The target is a protein designated Toxin.

Target sequence: MPTYEVQVRPAAIRALRRIAHADRDRIQAAIGLLAADPRPPNSHRLAGRPAYRVRVGDYRIIYTCDDGLLVIVVVTLGHRRDVYRR

Starting minibinder sequence: EGRLPAEQAARVRALIARAKGMPIDERAAEQRRWAESVGRDDARRLARYARRLLRERRPRLSAEERLIVGFFLLAGRIVLGDDSEDVSFFFFFR

A model of the two together, with the target as the first chain:
Amino acid sequence: MPTYEVQVRPAAIRALRRIAHADRDRIQAAIGLLAADPRPPNSHRLAGRPAYRVRVGDYRIIYTCDDGLLVIVVVTLGHRRDVYRR
Amino acid sequence: EGRLPAEQAARVRALIARAKGMPIDERAAEQRRWAESVGRDDARRLARYARRLLRERRPRLSAEERLIVGFFLLAGRIVLGDDSEDVSFFFFFR
């Protein structure tokens, strides 16, 4: 399986900077490891688009995955209560 | 010098291979265990090496090399608690 290039949008970078160090480290490791396997068992496809979400602790990461270009784009992330529409 | 980064790059590649198919939190735990197995002096050297590569060779690094370099930086932050870690490598500003 090829290694995907990981890109992170500015909004997701800003969100990471607001997160406590321990959670940030775990989230960054998780994002990096999507490059090796972009669809872990606990990921969920968002309806109607090539975008996914995955939970890391209390946080959710929203990302797109393009298998043709081998690129992942982390679109947004945040605490699961803040990212949901509920 | 060049031996330490090559040795640890091989360990990161092995970690990546073991992590495939795991839930994302378990993968992150594998990475943290590796980072914590790296001593403070080695973590400092790896982070310095990674920052140098990003400064000098960023456009020429492969996706795998960028991932490995990113984990060297993250290990430095985890092991040393150092504010000097550069997290921008994981985050390509697009």

All structures and effects on binding described here are computed predictions, not laboratory measurements.

## Design 1: D25Q

With D25Q in place, the binder is predicted to bind far worse than the reference, meaning the best design so far, here the starting sequence. Binder Asp25, in helix 2, hydrogen-bonds to the backbone of target Gly57, whereas the glutamine variant cannot be placed reliably. This backbone contact may need a short, charged acceptor.

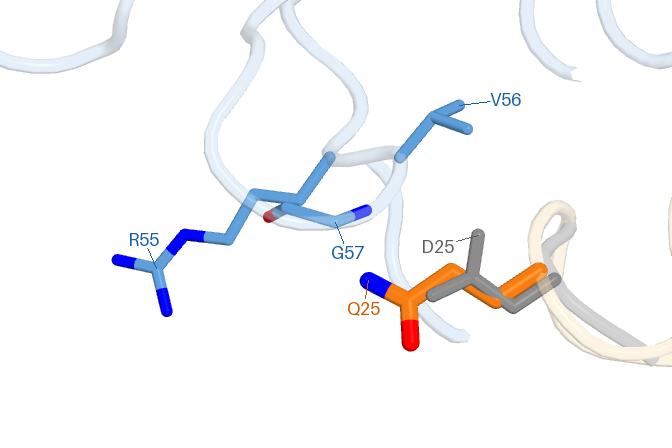
D25Q beside target Arg55, Val56 and Gly57, with the old side chain gray, the new one orange and target residues blue. Each close-up shows one of several predicted models, with close polar atoms joined by dashes; the text follows the consensus of the predictions, so the two can differ.

## Design 2: A63G

Variant A63G shows a large loss in predicted affinity. Binder Ala63, in helix 4, rests against target Thr3, and with glycine no dependable complex emerges. Removing the methyl group probably both sacrifices this contact and loosens the helix.

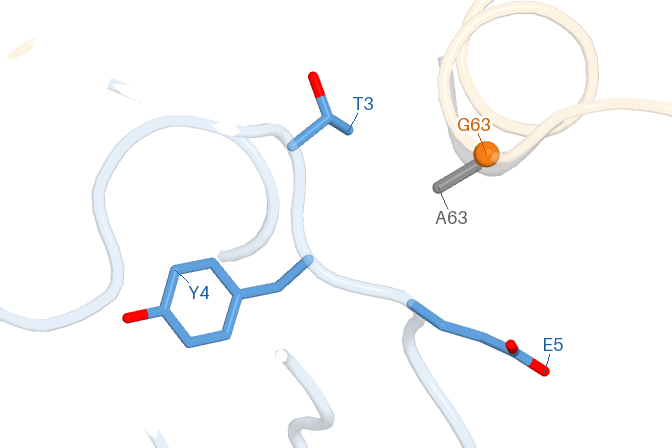
A63G laid onto the earlier pose, near target Thr3, Tyr4 and Glu5.

## Design 3: F90P

As a variant of the reference, F90P is predicted to be a stronger binder, and it is carried forward. In the binder's C-terminal loop, Phe90 lies against target Gly32, while Pro90 meets target Gln28 instead. Proline restricts the backbone and may hold the loop in a shape suited to the target helix.

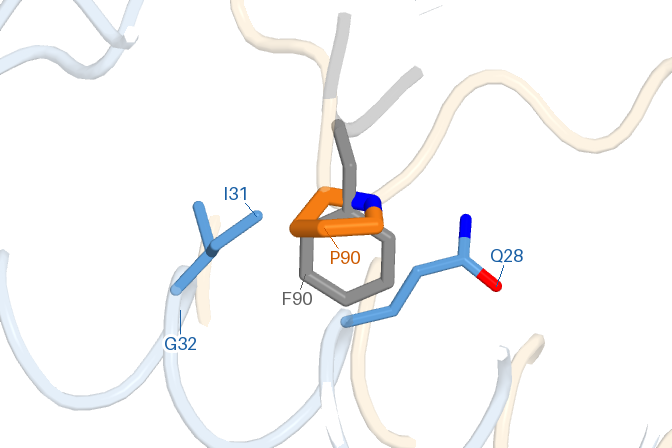
F90P with target Gln28, Ile31 and Gly32.

## Design 4: L74K

With L74K in place, binding is expected to be far weaker. Binder Leu74, in helix 4, covers target Asp25 and Ala29, but the lysine variant has no well-defined placement. Although lysine could in principle pair with the aspartate, the cost of burying its charge probably dominates.

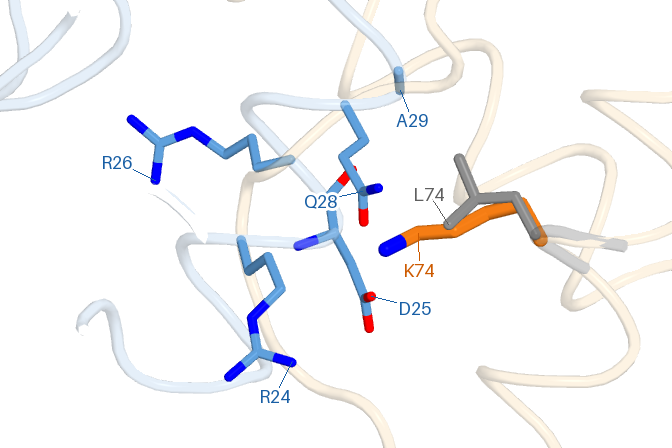
L74K laid onto the earlier pose, with target Arg24, Asp25, Arg26, Gln28 and Ala29.

## Design 5: A28V

Variant A28V shows a large gain in computed affinity and becomes the reference. Binder Ala28, in helix 2, only grazes target Arg26, Ala29 and Leu33, whereas Val28 sits firmly against target Arg26, Ala29 and Ala30. Elsewhere, binder Ile16, Pro23 and Leu67 gain contacts with target Ala36, Pro41 and Thr3, respectively. The larger nonpolar side chain appears to fill a gap and help the surrounding interface settle.

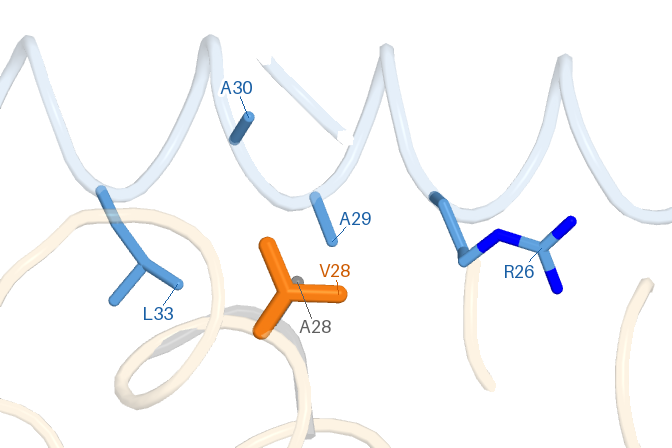
A28V with target Arg26, Ala29, Ala30 and Leu33.

## Design 6: A17E

Compared with the reference, A17E is modelled as an about equally effective binder and is not adopted. Neither alanine nor glutamate at this helix 1 position engages the target consistently. Binder Leu67 gains contact with target Ala35, while binder Lys20 and Pro23 lose target Met1 and Pro41, apparently with little net effect.

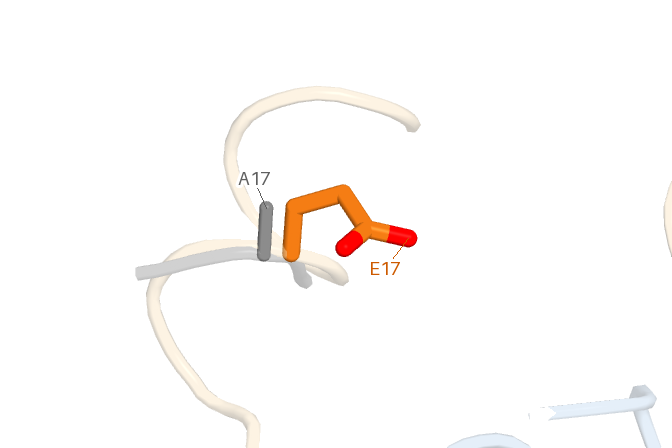
A17E, with no target residue close enough to be drawn.

## Design 7: D41E

With D41E in place, the binder is predicted to bind about as well as before, and the reference stands. The substitution preserves the charge at a helix 3 position where neither residue keeps contact with the target. A hydrogen bond appears between binder Asp83 and target His21, without evident benefit.

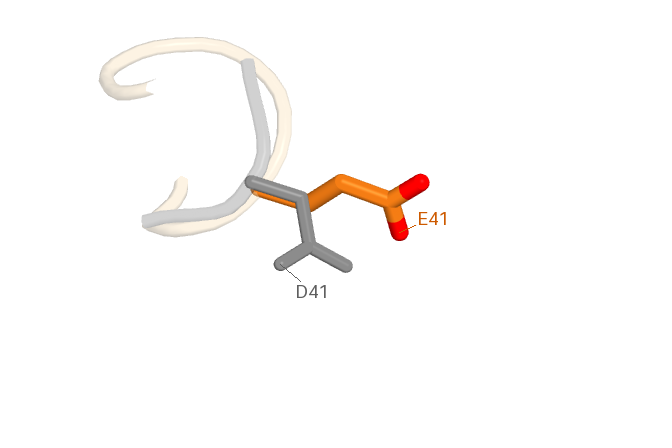
D41E, with no target residue near enough to show.

## Design 8: R77W

Variant R77W suffers a large loss in predicted affinity. Binder Arg77, in helix 4, forms a salt bridge with target Asp25 and a hydrogen bond with target Gln28. With tryptophan the binding geometry is uncertain, plausibly because a bulky, neutral ring cannot replace a flexible, positively charged partner for the aspartate.

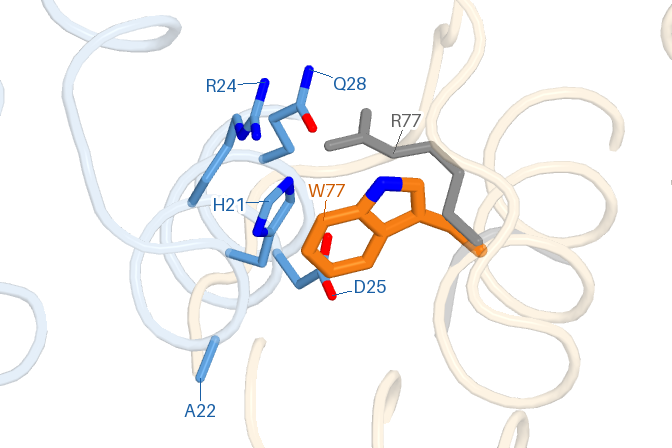
R77W laid onto the earlier pose, with target His21, Ala22, Arg24, Asp25 and Gln28.

## Design 9: A17E and V69R

The design combining A17E and V69R is predicted to be a stronger binder than the reference, and both substitutions are carried forward. Neither position has a lasting target contact before or after, and binder Arg77 loses its hydrogen bond to target Gln28, so the contacts do not explain the gain. A17E alone makes little difference, which points to V69R or to the combination, but V69R is not tested separately.

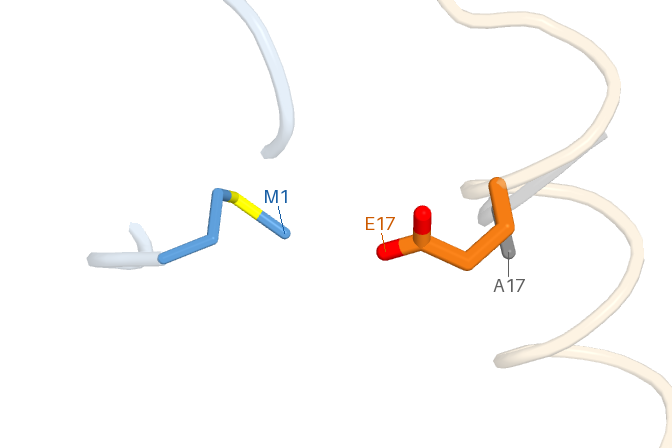
A17E with target Met1.

## Design 10: G21L and D83T

With G21L and D83T in place, the binder is expected to bind far worse. Binder Gly21 brushes target Asp37 and Pro41, while binder Asp83 lies against target His21 and hydrogen-bonds to it. Neither replacement holds a target contact, and the binder adopts a different pose. Leucine may distort its loop, or threonine may be a poorer partner for the histidine, but these effects cannot be separated.

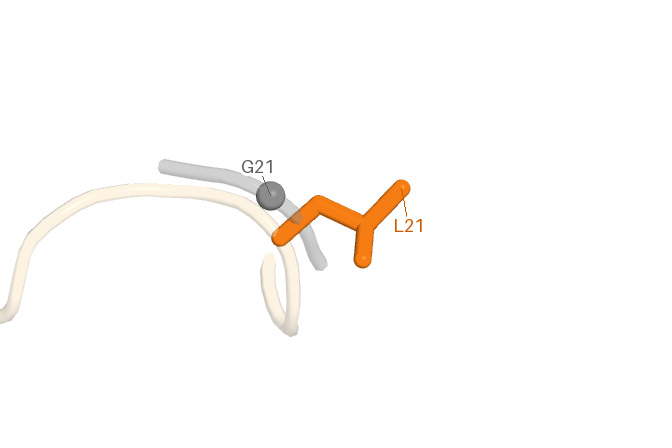
G21L, with the old binder laid onto the new pose and no target residue close enough to be drawn.

## Design 11: R77L and F92Y

The variant carrying R77L and F92Y shows a large loss in modelled affinity and cannot be positioned with confidence. In the reference, binder Arg77 pairs with target Asp25 and hydrogen-bonds to target His21, while binder Phe92 nestles among target Val6, Val8, Ile13, Leu16 and Ile31. Leucine removes the charge, and tyrosine would bring a hydroxyl into a hydrophobic patch. Either could be responsible.

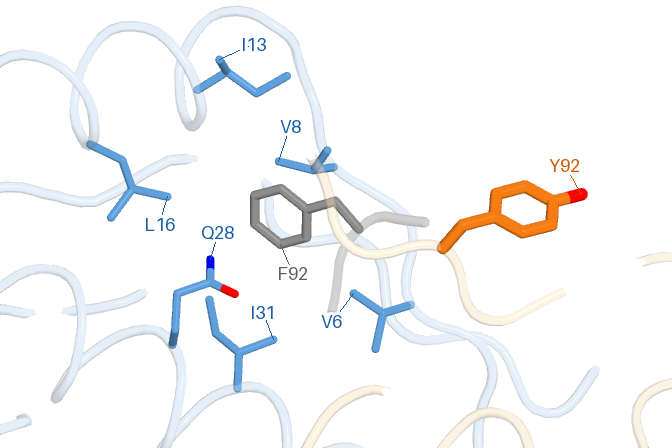
F92Y laid onto the earlier pose, with target Val6, Val8, Ile13, Leu16, Gln28 and Ile31.

## Design 12: F71W

As a variant of the reference, F71W is predicted to be a weaker binder. Binder Phe71, in helix 4, lies across target Gly32 and Leu33, whereas Trp71 retains only Leu33. Binder Arg27 also loses its packing and backbone hydrogen bond with target Asp37. Target Val56 now meets binder Asp25 in place of Ile24, and binder Ser88 gains a backbone hydrogen bond to target Gln28. The larger ring seems to fit less closely over the glycine, shifting other parts of the interface.

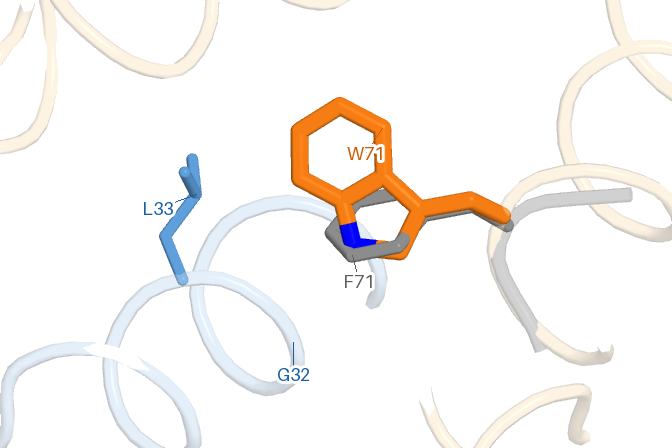
F71W with target Gly32 and Leu33.

## Design 13: R77F and F89L

With R77F and F89L in place, computed binding is far weaker, and no reliable arrangement is found. Phenylalanine cannot reproduce the polar bonds from binder Arg77 to target His21 and Asp25. Leucine offers less surface than binder Phe89, which covers target Ile13, Leu16 and Arg17. The share of each substitution in the loss is unresolved.

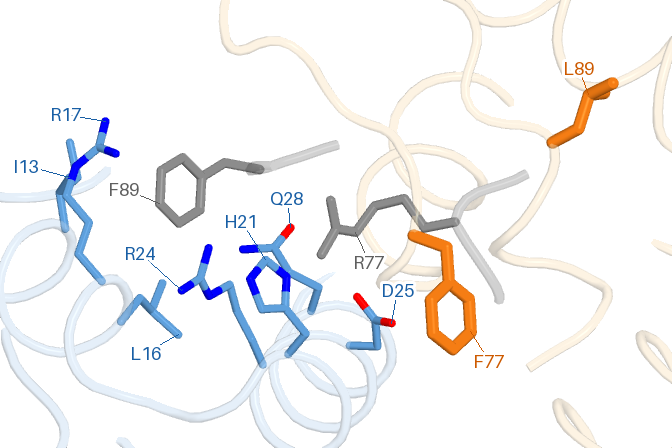
R77F and F89L laid onto the earlier pose, with target Ile13, Leu16, Arg17, His21, Arg24, Asp25 and Gln28.

## Design 14: L74P

Variant L74P shows a large drop in predicted affinity. Binder Leu74 now contacts target Asp25, Gln28 and Ala29, while the proline variant yields no convincing complex. Proline probably disturbs helix 4 and, like lysine before it, fails to reproduce leucine's nonpolar fit.

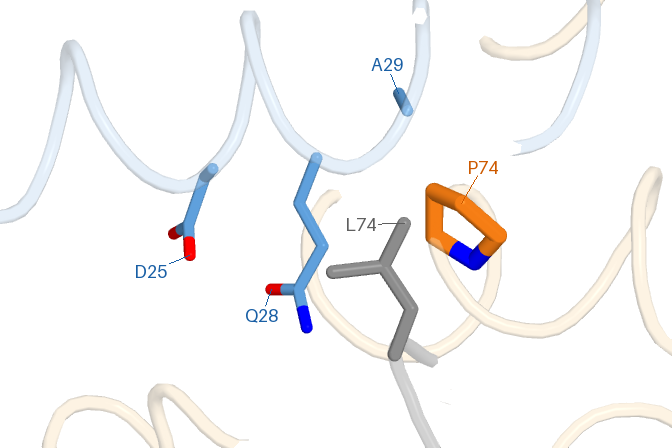
L74P with target Asp25, Gln28 and Ala29.

## Design 15: F71Y

Relative to the reference, F71Y is modelled as a far weaker binder. Binder Tyr71 keeps the phenylalanine's contacts with target Gly32 and Leu33 and adds hydrogen bonds to the backbone of target Ala29 and Leu33. Binder Ile24 gains packing against target Asn42, and target Gln28 gains a backbone hydrogen bond with binder Ser88 but loses contact with binder Leu74. The new bonds may not repay the cost of stripping water from the hydroxyl. Together with F71W, this suggests a site with little tolerance for added bulk or polarity.

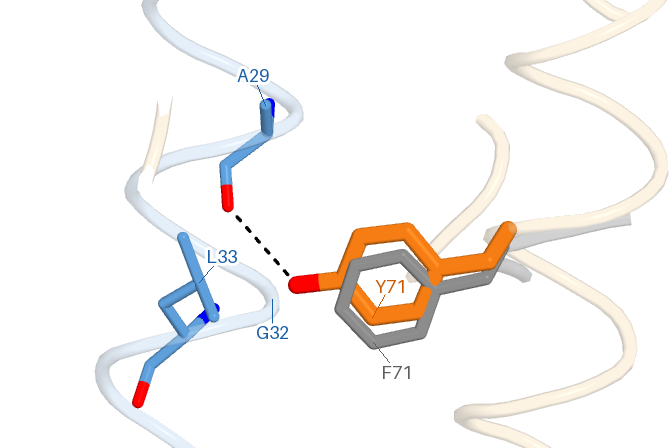
F71Y with target Ala29, Gly32 and Leu33.

## Design 16: F89M

With F89M in place, the binder is predicted to bind far worse. Binder Phe89 spans target Ile13, Leu16 and Arg17. In an altered pose, Met89 keeps only Ile13 of these and forms a main-chain hydrogen bond with target Val8. A broad, rigid ring probably anchors the loop better than a flexible chain does.

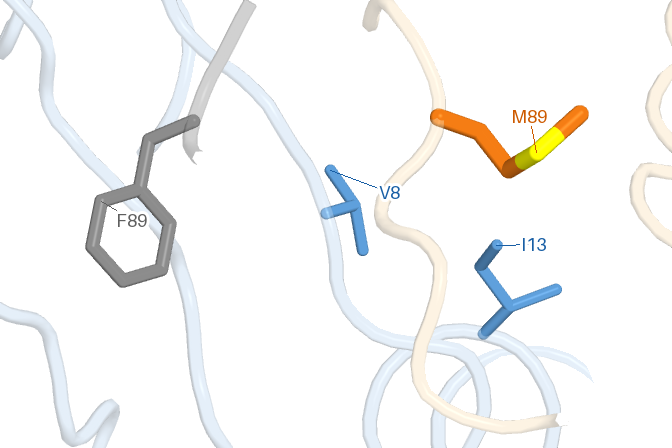
F89M with target Val8 and Ile13, the old binder laid onto the new pose.

## Design 17: E64D and F91L

The variant with E64D and F91L shows a large loss in computed affinity, and its pose changes. Binder Glu64 has a marginal contact with target Thr3 that Asp64 lacks. Binder Phe91 rests on target Gln28 and Gly32, with a backbone hydrogen bond to Gln28, whereas Leu91 meets target Val6 and Val8 and pairs its backbone with that of Val6. The loop appears to be reseated, although neither substitution can be singled out as the cause.

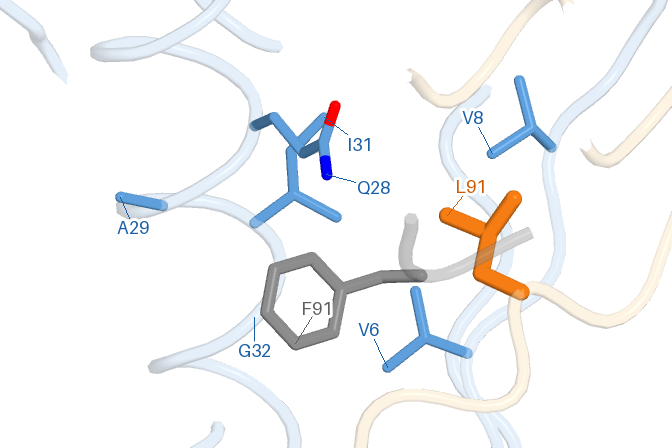
F91L with target Val6, Val8, Gln28, Ala29, Ile31 and Gly32.

## Design 18: R27Q

As a variant of the reference, R27Q is expected to be a far weaker binder. Binder Arg27, in helix 2, lies along target Leu33, Asp37 and Pro40, forming a salt bridge with Asp37 and a hydrogen bond to its backbone. Gln27 maintains no target contact, and the binder sits differently. Both the reach and the charge of arginine are likely to matter.

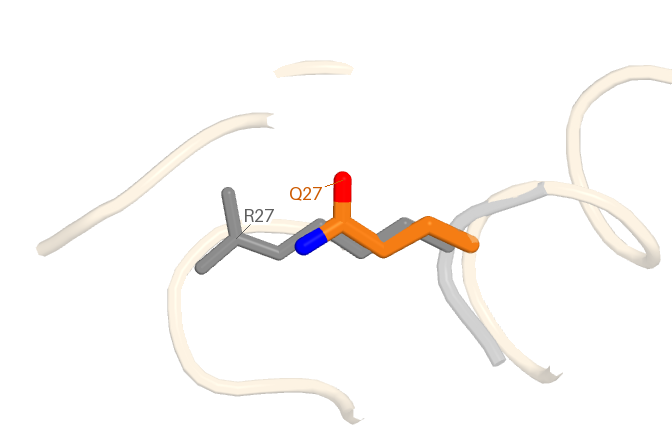
R27Q, with the old binder laid onto the new pose and no target residue near enough to show.

## Design 19: R77L and F91R

With R77L and F91R in place, predicted binding is far worse, and the complex is poorly defined. Leucine cannot form the bonds that binder Arg77 makes with target His21 and Asp25, and arginine introduces a charge where binder Phe91 covers target Gln28 and Gly32. Every design lacking Arg77 fares poorly, but F91R may also contribute here.

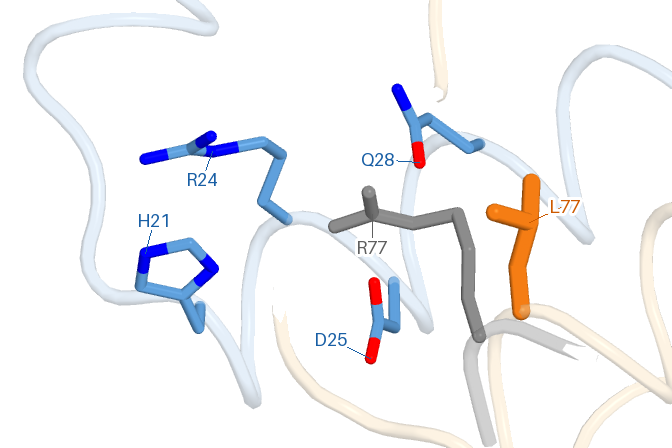
R77L with target His21, Arg24, Asp25 and Gln28.

## The overall best design

The highest-ranked variant is design 9, which carries A17E, A28V, V69R and F90P. It is predicted to bind far better than the starting sequence, and its interface is modelled with confidence.

Final sequence: EGRLPAEQAARVRALIERAKGMPIDERVAEQRRWAESVGRDDARRLARYARRLLRERRPRLSAEERLIRGFFLLAGRIVLGDDSEDVSFPFFFR

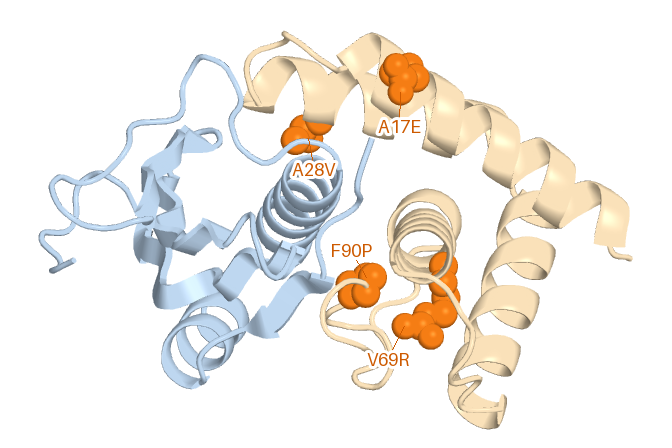
The whole final complex, with the target pale blue, the binder pale orange and the side chains that differ from the start as orange spheres.

## What the predictions favor

The predictions favor an interface carried by the binder's helix 2, helix 4 and C-terminal loop. At its center, they prefer closely fitting nonpolar side chains: binder Val28, Phe71 and Leu74 against the target helix around Ala29 and Gly32, with binder Ala63 against target Thr3. Polar anchors flank this core, with binder Arg27 and Arg77 pairing with target Asp37 and Asp25, respectively, and binder Asp25 reaching the backbone of target Gly57.

In the binder's loop, the predictions favor Pro90 and an aromatic Phe89 over target Ile13 and Leu16. Binder Phe91 and Phe92 also appear worth keeping, although they are changed only in paired substitutions. The changes to avoid are neutralizing the charged anchors, placing glycine or proline on the contact face of helix 4, and adding charge, a hydroxyl or excess bulk to the nonpolar core, even where new hydrogen bonds result.